# Side-chain changes in a minibinder against an HTH iclR-type domain-containing protein

The surface that the binder covers on its target, an HTH iclR-type domain-containing protein, is mostly helical, with contributions from a strand and a loop. It mixes aliphatic and aromatic side chains with polar and charged ones. The binder is a helical miniprotein of 80 residues. All structures and binding outcomes described here are computed predictions, and none comes from an assay.

Target sequence: MAEKKYNSSSQERGYRVLLLLAGHEFDGLAPGQLAEALKTNPSNITRDLRVLQEVGLAEPLPTDQRRWRLGPKLIQVATQFQQSLTEIKRRADEVQQRYTRTPS

Starting binder sequence: SSAEMAFLLALIIFIRYLMELAERADPNDPKQQKLIKKTKELIQDAGKKGAEGLTKEEMKKELEKILAGLAELEEEIDKN

Co-folded model of the target and the binder:
Amino acid sequence: MAEKKYNSSSQERGYRVLLLLAGHEFDGLAPGQLAEALKTNPSNITRDLRVLQEVGLAEPLPTDQRRWRLGPKLIQVATQFQQSLTEIKRRADEVQQRYTRTPS
Amino acid sequence: SSAEMAFLLALIIFIRYLMELAERADPNDPKQQKLIKKTKELIQDAGKKGAEGLTKEEMKKELEKILAGLAELEEEIDKN
Repeated sequence: MAEKKYNSSSQERGYRVLLLLAGHEFDGLAPGQLAEALKTNPSNITRDLRVLQEVGLAEPLPTDQRRWRLGPKLIQVATQFQQSLTEIKRRADEVQQRYTRTPS
Repeated sequence: SSAEMAFLLALIIFIRYLMELAERADPNDPKQQKLIKKTKELIQDAGKKGAEGLTKEEMKKELEKILAGLAELEEEIDKN
């Protein structure tokens, strides 16, 4: 009998599915490949992928619907986060310049 | 698992950046295309290792490899 970890759950497995899909935006991964990598059965993986698809985090590959990739919502979130960091840096630089400038 | 979420977010940011570089790349330049493939494989490998479990130090090393790959690709694109 394997010991269940405190954080071992279908939610944690779904998170690890997302990690495996990273970088497979054009070729995708099949549920069997995901199941093998996570040492679980394909029905668990299919259920995870369906849940992830419902919230926009994963989707079938357009050119081969049996394969899966990261959903566009994750790419959009990362883009928005990157843009927010750039803006925070720009405003920080602007504030620094305002307080360090000496009028002539 | 906040470290794991940060790692996933970093990988997604790098995917976004690779997509932007790939759009700027010359599809007929074999060196640029090889660098795109290499960097994509680094991201894939990092994701696979992360799914198996990584320490924070191992996560940092994987992210540094990807960043180096992105930098090399961008430098090569900018030469053309």

Each mutant is built on, and compared with, the working design, meaning the best sequence so far. At first this is the starting binder, which has no reliably predicted position on the target.

## Gly47Val

Gly47Val lowers predicted affinity and is not kept. The change puts a branched side chain in the binder's second helix where there was none. Neither version can be placed reliably on the target, so contacts cannot explain the decline.

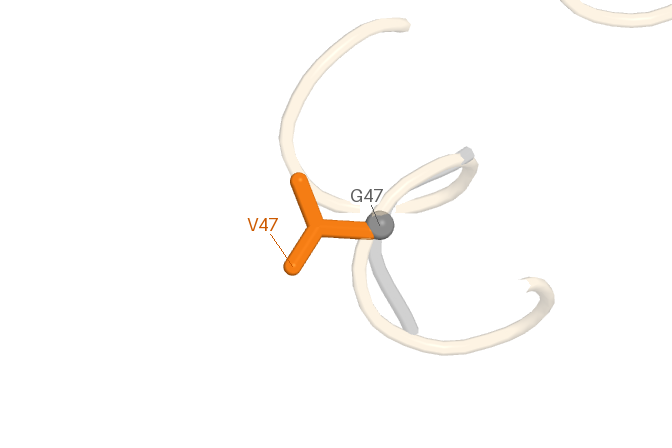
Gly47Val, with the old binder laid onto the new pose, the old residue gray and the new one orange; target residues, blue in close-ups, are too distant to be drawn here. Each close-up shows one of several predicted models, with close polar atoms joined by dashes; some don't hold up in repeat predictions, and the text doesn't count them.

## Lys48Ser

With Lys48Ser, predicted affinity is essentially unchanged. A long, positive side chain in the second helix gives way to a short, polar one that only grazes target Leu20. The starting sequence remains the working design.

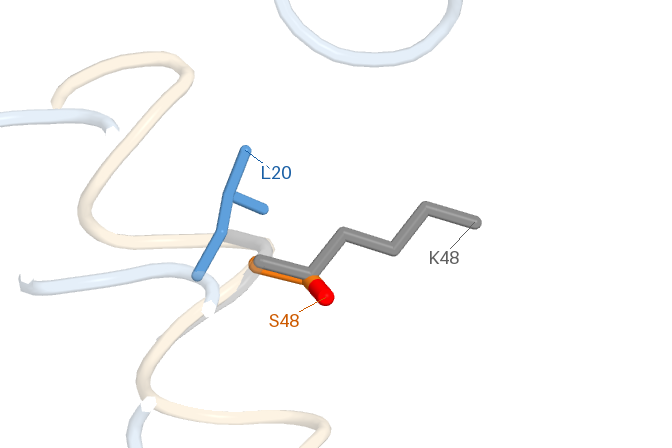
Lys48Ser beside target Leu20.

## Glu4Arg/Ala10Phe

Predicted affinity is higher for Glu4Arg/Ala10Phe, which becomes the working design. The binder now takes a defined position, with both changed residues of its first helix against the target. Binder Arg4 forms a salt bridge with target Glu12, a residue the former glutamate would tend to repel, and rests on target Tyr15. Binder Phe10 reaches target Phe81 and Leu85, offering much more nonpolar surface than alanine. Either change could account for the gain, and this mutant does not separate them.

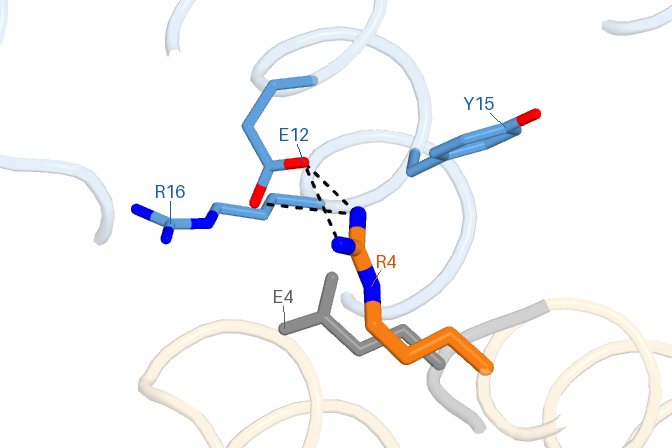
Glu4Arg with target Glu12, Tyr15 and Arg16.

## Leu9Lys/Ile13Asn

The Leu9Lys/Ile13Asn mutant has lower predicted affinity and is set aside. In the first helix, binder Leu9 lies against target Val77, Ala78 and Phe81, whereas lysine finds no lasting partner. Binder Ile13 meets target Phe81 and Gln82, while asparagine touches Leu85 instead.

The effects spread: binder Phe10 loses target Leu85, binder Tyr17 gains it, and binder Ile12 parts from target Leu70 and Ala78. Placing a charge and an amide together on this largely nonpolar patch probably alters how the helix sits.

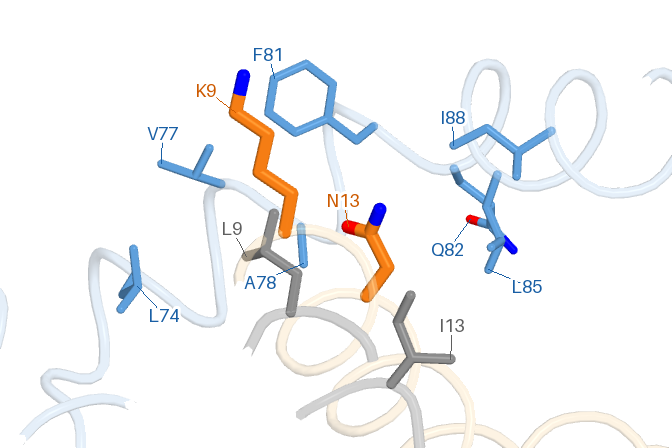
Leu9Lys/Ile13Asn with target residues including Val77, Ala78, Phe81, Gln82 and Leu85.

## Ile43Glu

Ile43Glu makes predicted affinity far lower, so isoleucine stays. From the second helix, binder Ile43 rests against target Ala22; with glutamate, the binder has no dependable placement. An alanine methyl group cannot compensate a carboxylate for lost water, which suggests that burying a charge here is costly.

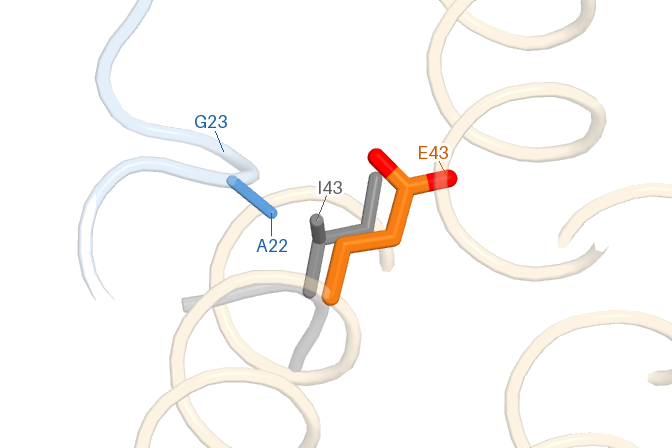
Ile43Glu near target Ala22 and Gly23.

## Arg4Ser/Met5Ile/Phe10Ala/Ile15Arg

For Arg4Ser/Met5Ile/Phe10Ala/Ile15Arg, predicted affinity is much lower, and the working design stands. The mutant removes the arginine that pairs with target Glu12 and the ring that covers target Phe81 and Leu85. It also puts a long, charged residue where binder Ile15 meets the target loop at Ala22, Gly23 and Glu25. Binder Met5 only brushes target Tyr15 and seems to have less to lose. No clear binding mode survives, and the loss cannot be assigned to one change.

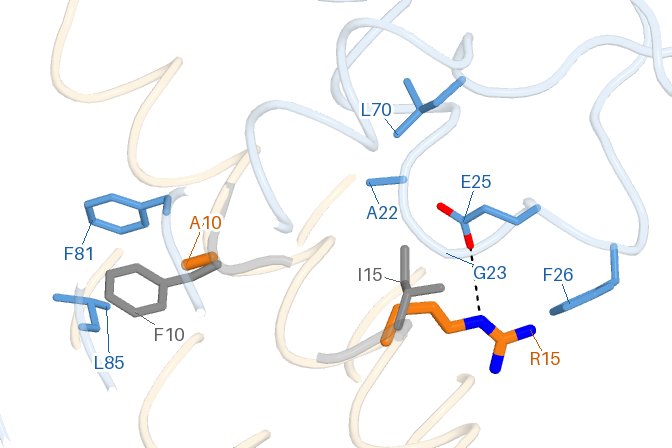
Ile15Arg and Phe10Ala with target residues including Ala22, Gly23, Glu25, Phe81 and Leu85.

## Leu8Lys/Ile15Lys

Leu8Lys/Ile15Lys sharply lowers predicted affinity and is discarded. Binder Leu8 sits against target Leu18 and Leu19, and binder Ile15 against the target loop. With lysine at both positions, the modelled complex becomes uncertain. Forcing a charge against the target leucines is a plausible cause, although the long side chain at binder position 15 may also contribute.

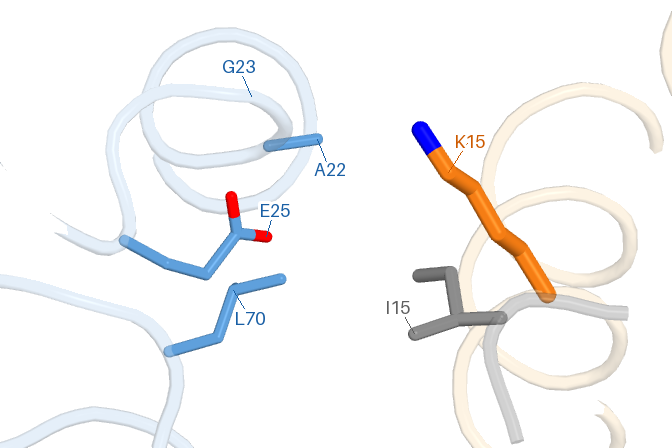
Ile15Lys with target Ala22, Gly23, Glu25 and Leu70.

## Ile15Ser

Ile15Ser gives far higher predicted affinity and is carried forward. The isoleucine's packing against target Ala22, Gly23 and Glu25 is replaced by a hydrogen bond from serine to Glu25. The gain comes despite the loss of a hydrogen bond between binder Arg16 and target Gln82.

As the only change, serine earns the credit. A loop presenting backbone groups and a carboxylate probably suits a small hydroxyl-bearing residue better than a branched hydrocarbon, and the reduced bulk may matter as much as the particular bond.

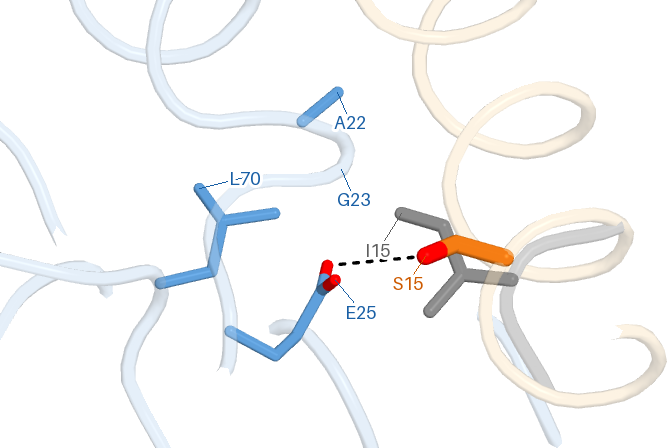
Ile15Ser with target Ala22, Gly23, Glu25 and Leu70.

## Arg4Asp

Predicted affinity is lower with Arg4Asp, and arginine is retained. In the working design, binder Arg4 pairs with target Glu12 and engages target Tyr15 through packing and a backbone hydrogen bond, though it lies near the like charge of target Arg16. Aspartate holds no stable contact, and new packing between binder Met5 and target Tyr15 does not make up the difference. The position appears to reward reach and positive charge.

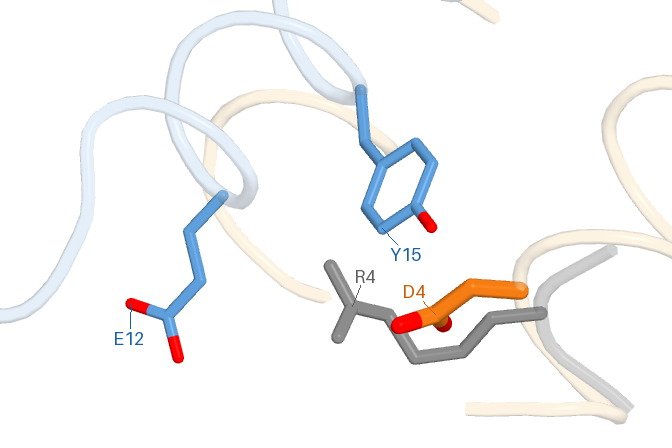
Arg4Asp with target Glu12 and Tyr15.

## Leu9Phe/Leu11Asn/Ile13Phe/Met19Leu

The Leu9Phe/Leu11Asn/Ile13Phe/Met19Leu mutant has much lower predicted affinity and is not adopted. Beforehand, binder Leu9 and Ile13 share target Ala78 and Phe81, binder Leu11 covers target Ala22, and binder Met19 lies on target Glu25 and Phe26. Afterwards, the binder has no well-defined position. The two rings may crowd one patch, or asparagine may spoil a nonpolar contact, but these effects are not resolved.

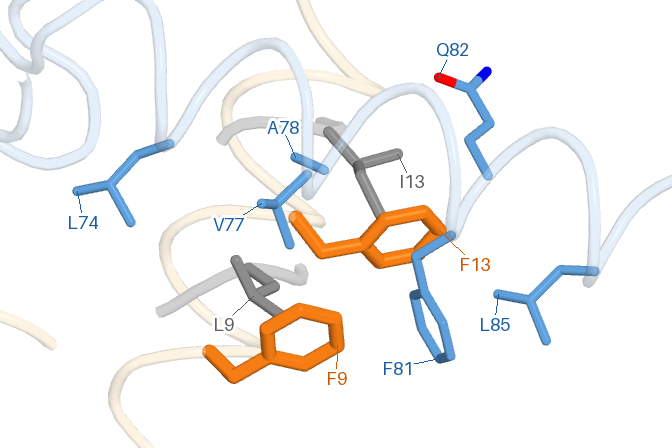
Ile13Phe and Leu9Phe with target residues including Val77, Ala78, Phe81 and Gln82.

## Ile13Ser/Ser15Thr

With Ile13Ser/Ser15Thr, predicted affinity is far lower, so the pair is rejected. Binder Ile13 contacts target Ala78, Phe81 and Gln82; serine keeps Gln82 and hydrogen-bonds to the Ala78 backbone, but loses Phe81. Binder Thr15 merely skims target Gly23 and Glu25, without the hydrogen bond that Ser15 makes. Threonine's extra methyl group may fit poorly against the loop, though the lost packing at binder position 13 could also count in this setting.

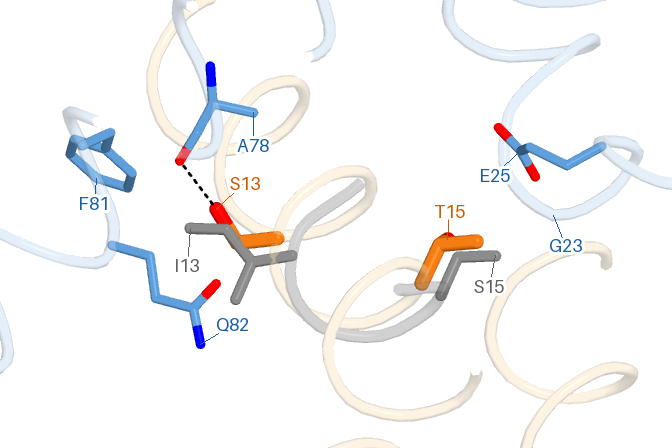
Ile13Ser/Ser15Thr with target Gly23, Glu25, Ala78, Phe81 and Gln82.

## Ile12Ala/Ile13Ser/Phe14Tyr/Ile77Val

Ile12Ala/Ile13Ser/Phe14Tyr/Ile77Val yields higher predicted affinity, and all four changes enter the working design. Where binder Ile12 touches target Leu70, Leu74 and Ala78, alanine touches only Leu74. Binder Ser13 lies against target Ala78 and Gln82. Binder Tyr14 just reaches target Gln82, where phenylalanine has no lasting contact, and position 77 in the binder's third helix stays off the interface.

Nearby, binder Leu8 gains target Leu74, binder Phe10 gains target Gln82, and binder Ser15 moves its hydrogen bond from target Glu25 to the backbone of Gly23. Smaller side chains may let the first helix settle more favorably, although no single change can be credited. Because Ile13Ser is tolerated here, the preceding loss probably reflects Ser15Thr or the different neighboring residues.

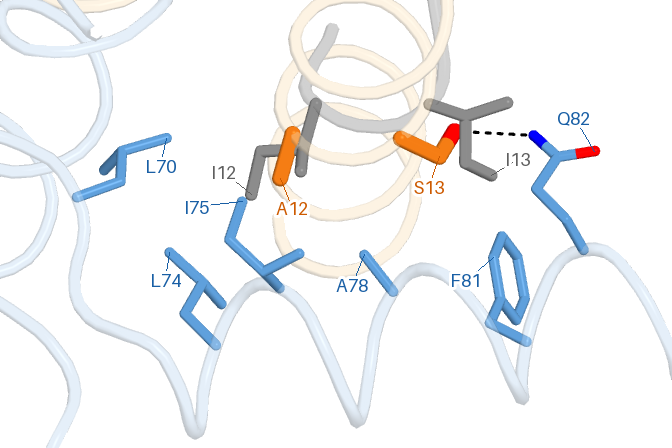
Ile12Ala and Ile13Ser with target residues including Leu70, Leu74, Ala78 and Gln82.

## Ala12Trp/Tyr14Thr/Ile43Phe/Ala51Trp

Predicted affinity is much lower for Ala12Trp/Tyr14Thr/Ile43Phe/Ala51Trp, which is dropped. In the working design, binder Ala12 faces target Leu74, binder Ile43 meets target Ala22 and Gly23, and binder Ala51 lies against target Arg16 and Leu20, with a backbone hydrogen bond to that arginine. All three become large aromatics, while threonine replaces the peripheral Tyr14, and the binder can no longer be placed with confidence. Overcrowding is a likely explanation, though its site is unknown.

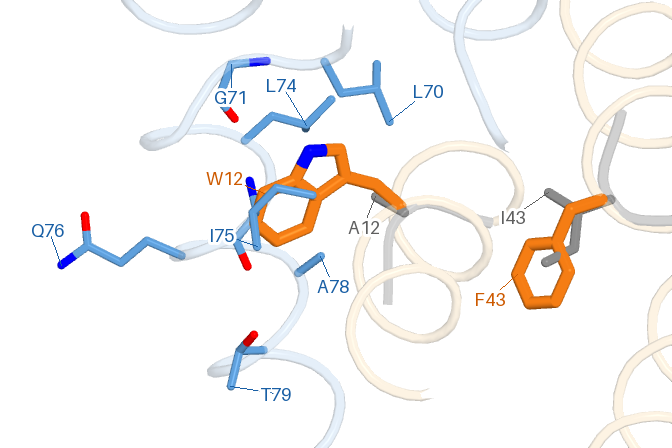
Ala12Trp and Ile43Phe, with the mutant laid onto the earlier design's pose and target residues including Leu70, Leu74, Ile75 and Ala78.

## Phe7Tyr/Leu11Phe/Gly47Leu/Ala51Phe

Phe7Tyr/Leu11Phe/Gly47Leu/Ala51Phe greatly lowers predicted affinity, leaving the working design as it is. Binder Phe7 rests on target Leu19 and binder Leu11 on target Ala22. From the second helix, binder Gly47 grazes target Leu19 and Leu20, and binder Ala51 meets target Arg16 and Leu20. Every change adds volume over this stretch, and the mutant lacks a reliable binding mode. Together, the larger residues may hold both helices away from the target.

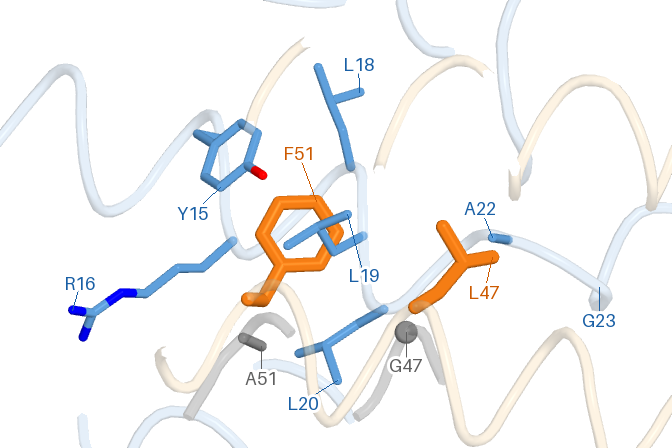
Ala51Phe and Gly47Leu, with the mutant laid onto the earlier design's pose and target residues including Arg16, Leu19, Leu20 and Ala22.

## Leu8Tyr/Ser15Gln/Arg16Ile/Gln44Asn

The Leu8Tyr/Ser15Gln/Arg16Ile/Gln44Asn mutant shows far lower predicted affinity and is not retained. Binder Leu8 nests among target Tyr15, Leu18, Leu19 and Leu74, where tyrosine may be too large and polar. Binder Ser15 and Gln44 both hydrogen-bond to the backbone of target Gly23, and such bonds are sensitive to side-chain length. Binder Arg16 lies along target Ile75. With all four replaced, the predicted arrangement is too uncertain to show which loss matters most.

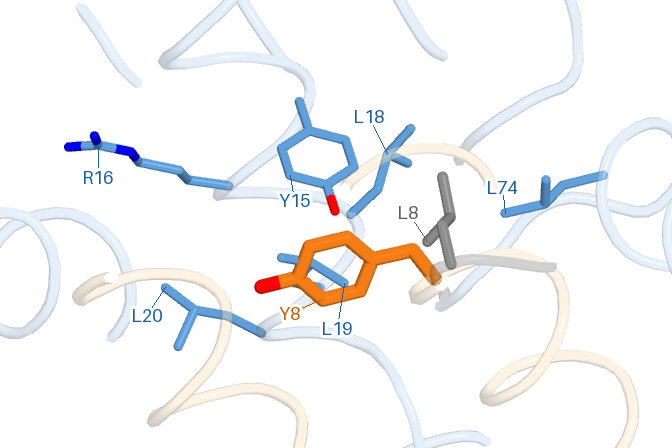
Leu8Tyr, with the mutant laid onto the earlier design's pose and target residues including Tyr15, Leu18, Leu19 and Leu74.

## Lys48Ser

On the current working design, Lys48Ser leaves predicted affinity about level, and lysine stays. Binder Lys48 leans on target Leu20, which serine scarcely reaches. That contact therefore seems to contribute little.

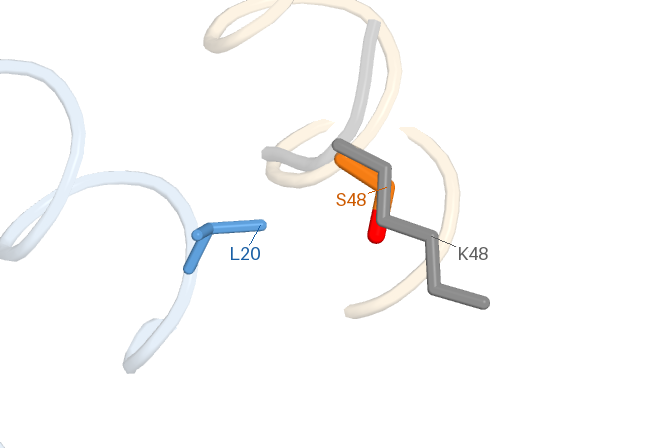
Lys48Ser next to target Leu20.

## The resulting design

The best design overall is Glu4Arg/Ala10Phe/Ile12Ala/Ile13Ser/Phe14Tyr/Ile15Ser/Ile77Val. Its predicted affinity is far higher than that of the starting binder, and its interface is modelled with confidence.

Final binder sequence: SSARMAFLLFLASYSRYLMELAERADPNDPKQQKLIKKTKELIQDAGKKGAEGLTKEEMKKELEKILAGLAELEEEVDKN

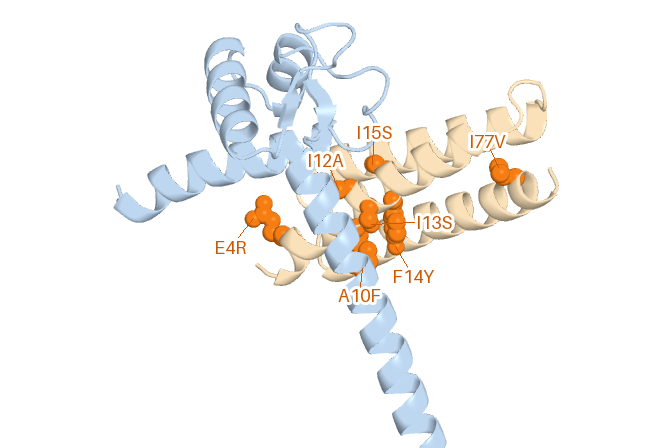
The whole final complex, with the target pale blue, the binder pale orange and side chains that differ from the start as orange spheres.

## What the target asks of a binder

The predictions favor a first helix with a nonpolar face. Binder Phe7, Leu8 and Leu11 cover the target around Leu18, Leu19 and Ala22, while binder Leu9 and Phe10 cover target Ala78, Phe81 and Leu85. Small residues at binder positions 12 and 13 suit this arrangement, though the support comes only from a combined mutant.

Polar contacts flank that face. The predictions prefer a long, positive side chain at binder position 4, opposite target Glu12, and most clearly a small hydrogen-bonding serine at position 15, against the target loop. In the binder's second helix, the favored design keeps nonpolar Ile43, hydrogen-bonding Gln44 and small residues at positions 47 and 51, while position 48 accepts lysine or serine.

The predictions argue against acidic residues at binder positions 4 and 43. With less certainty, because the changes come in groups, they also disfavor lysine at positions 8 and 9, long or methyl-branched replacements for Ser15, and added aromatic bulk where the binder already lies close to the target.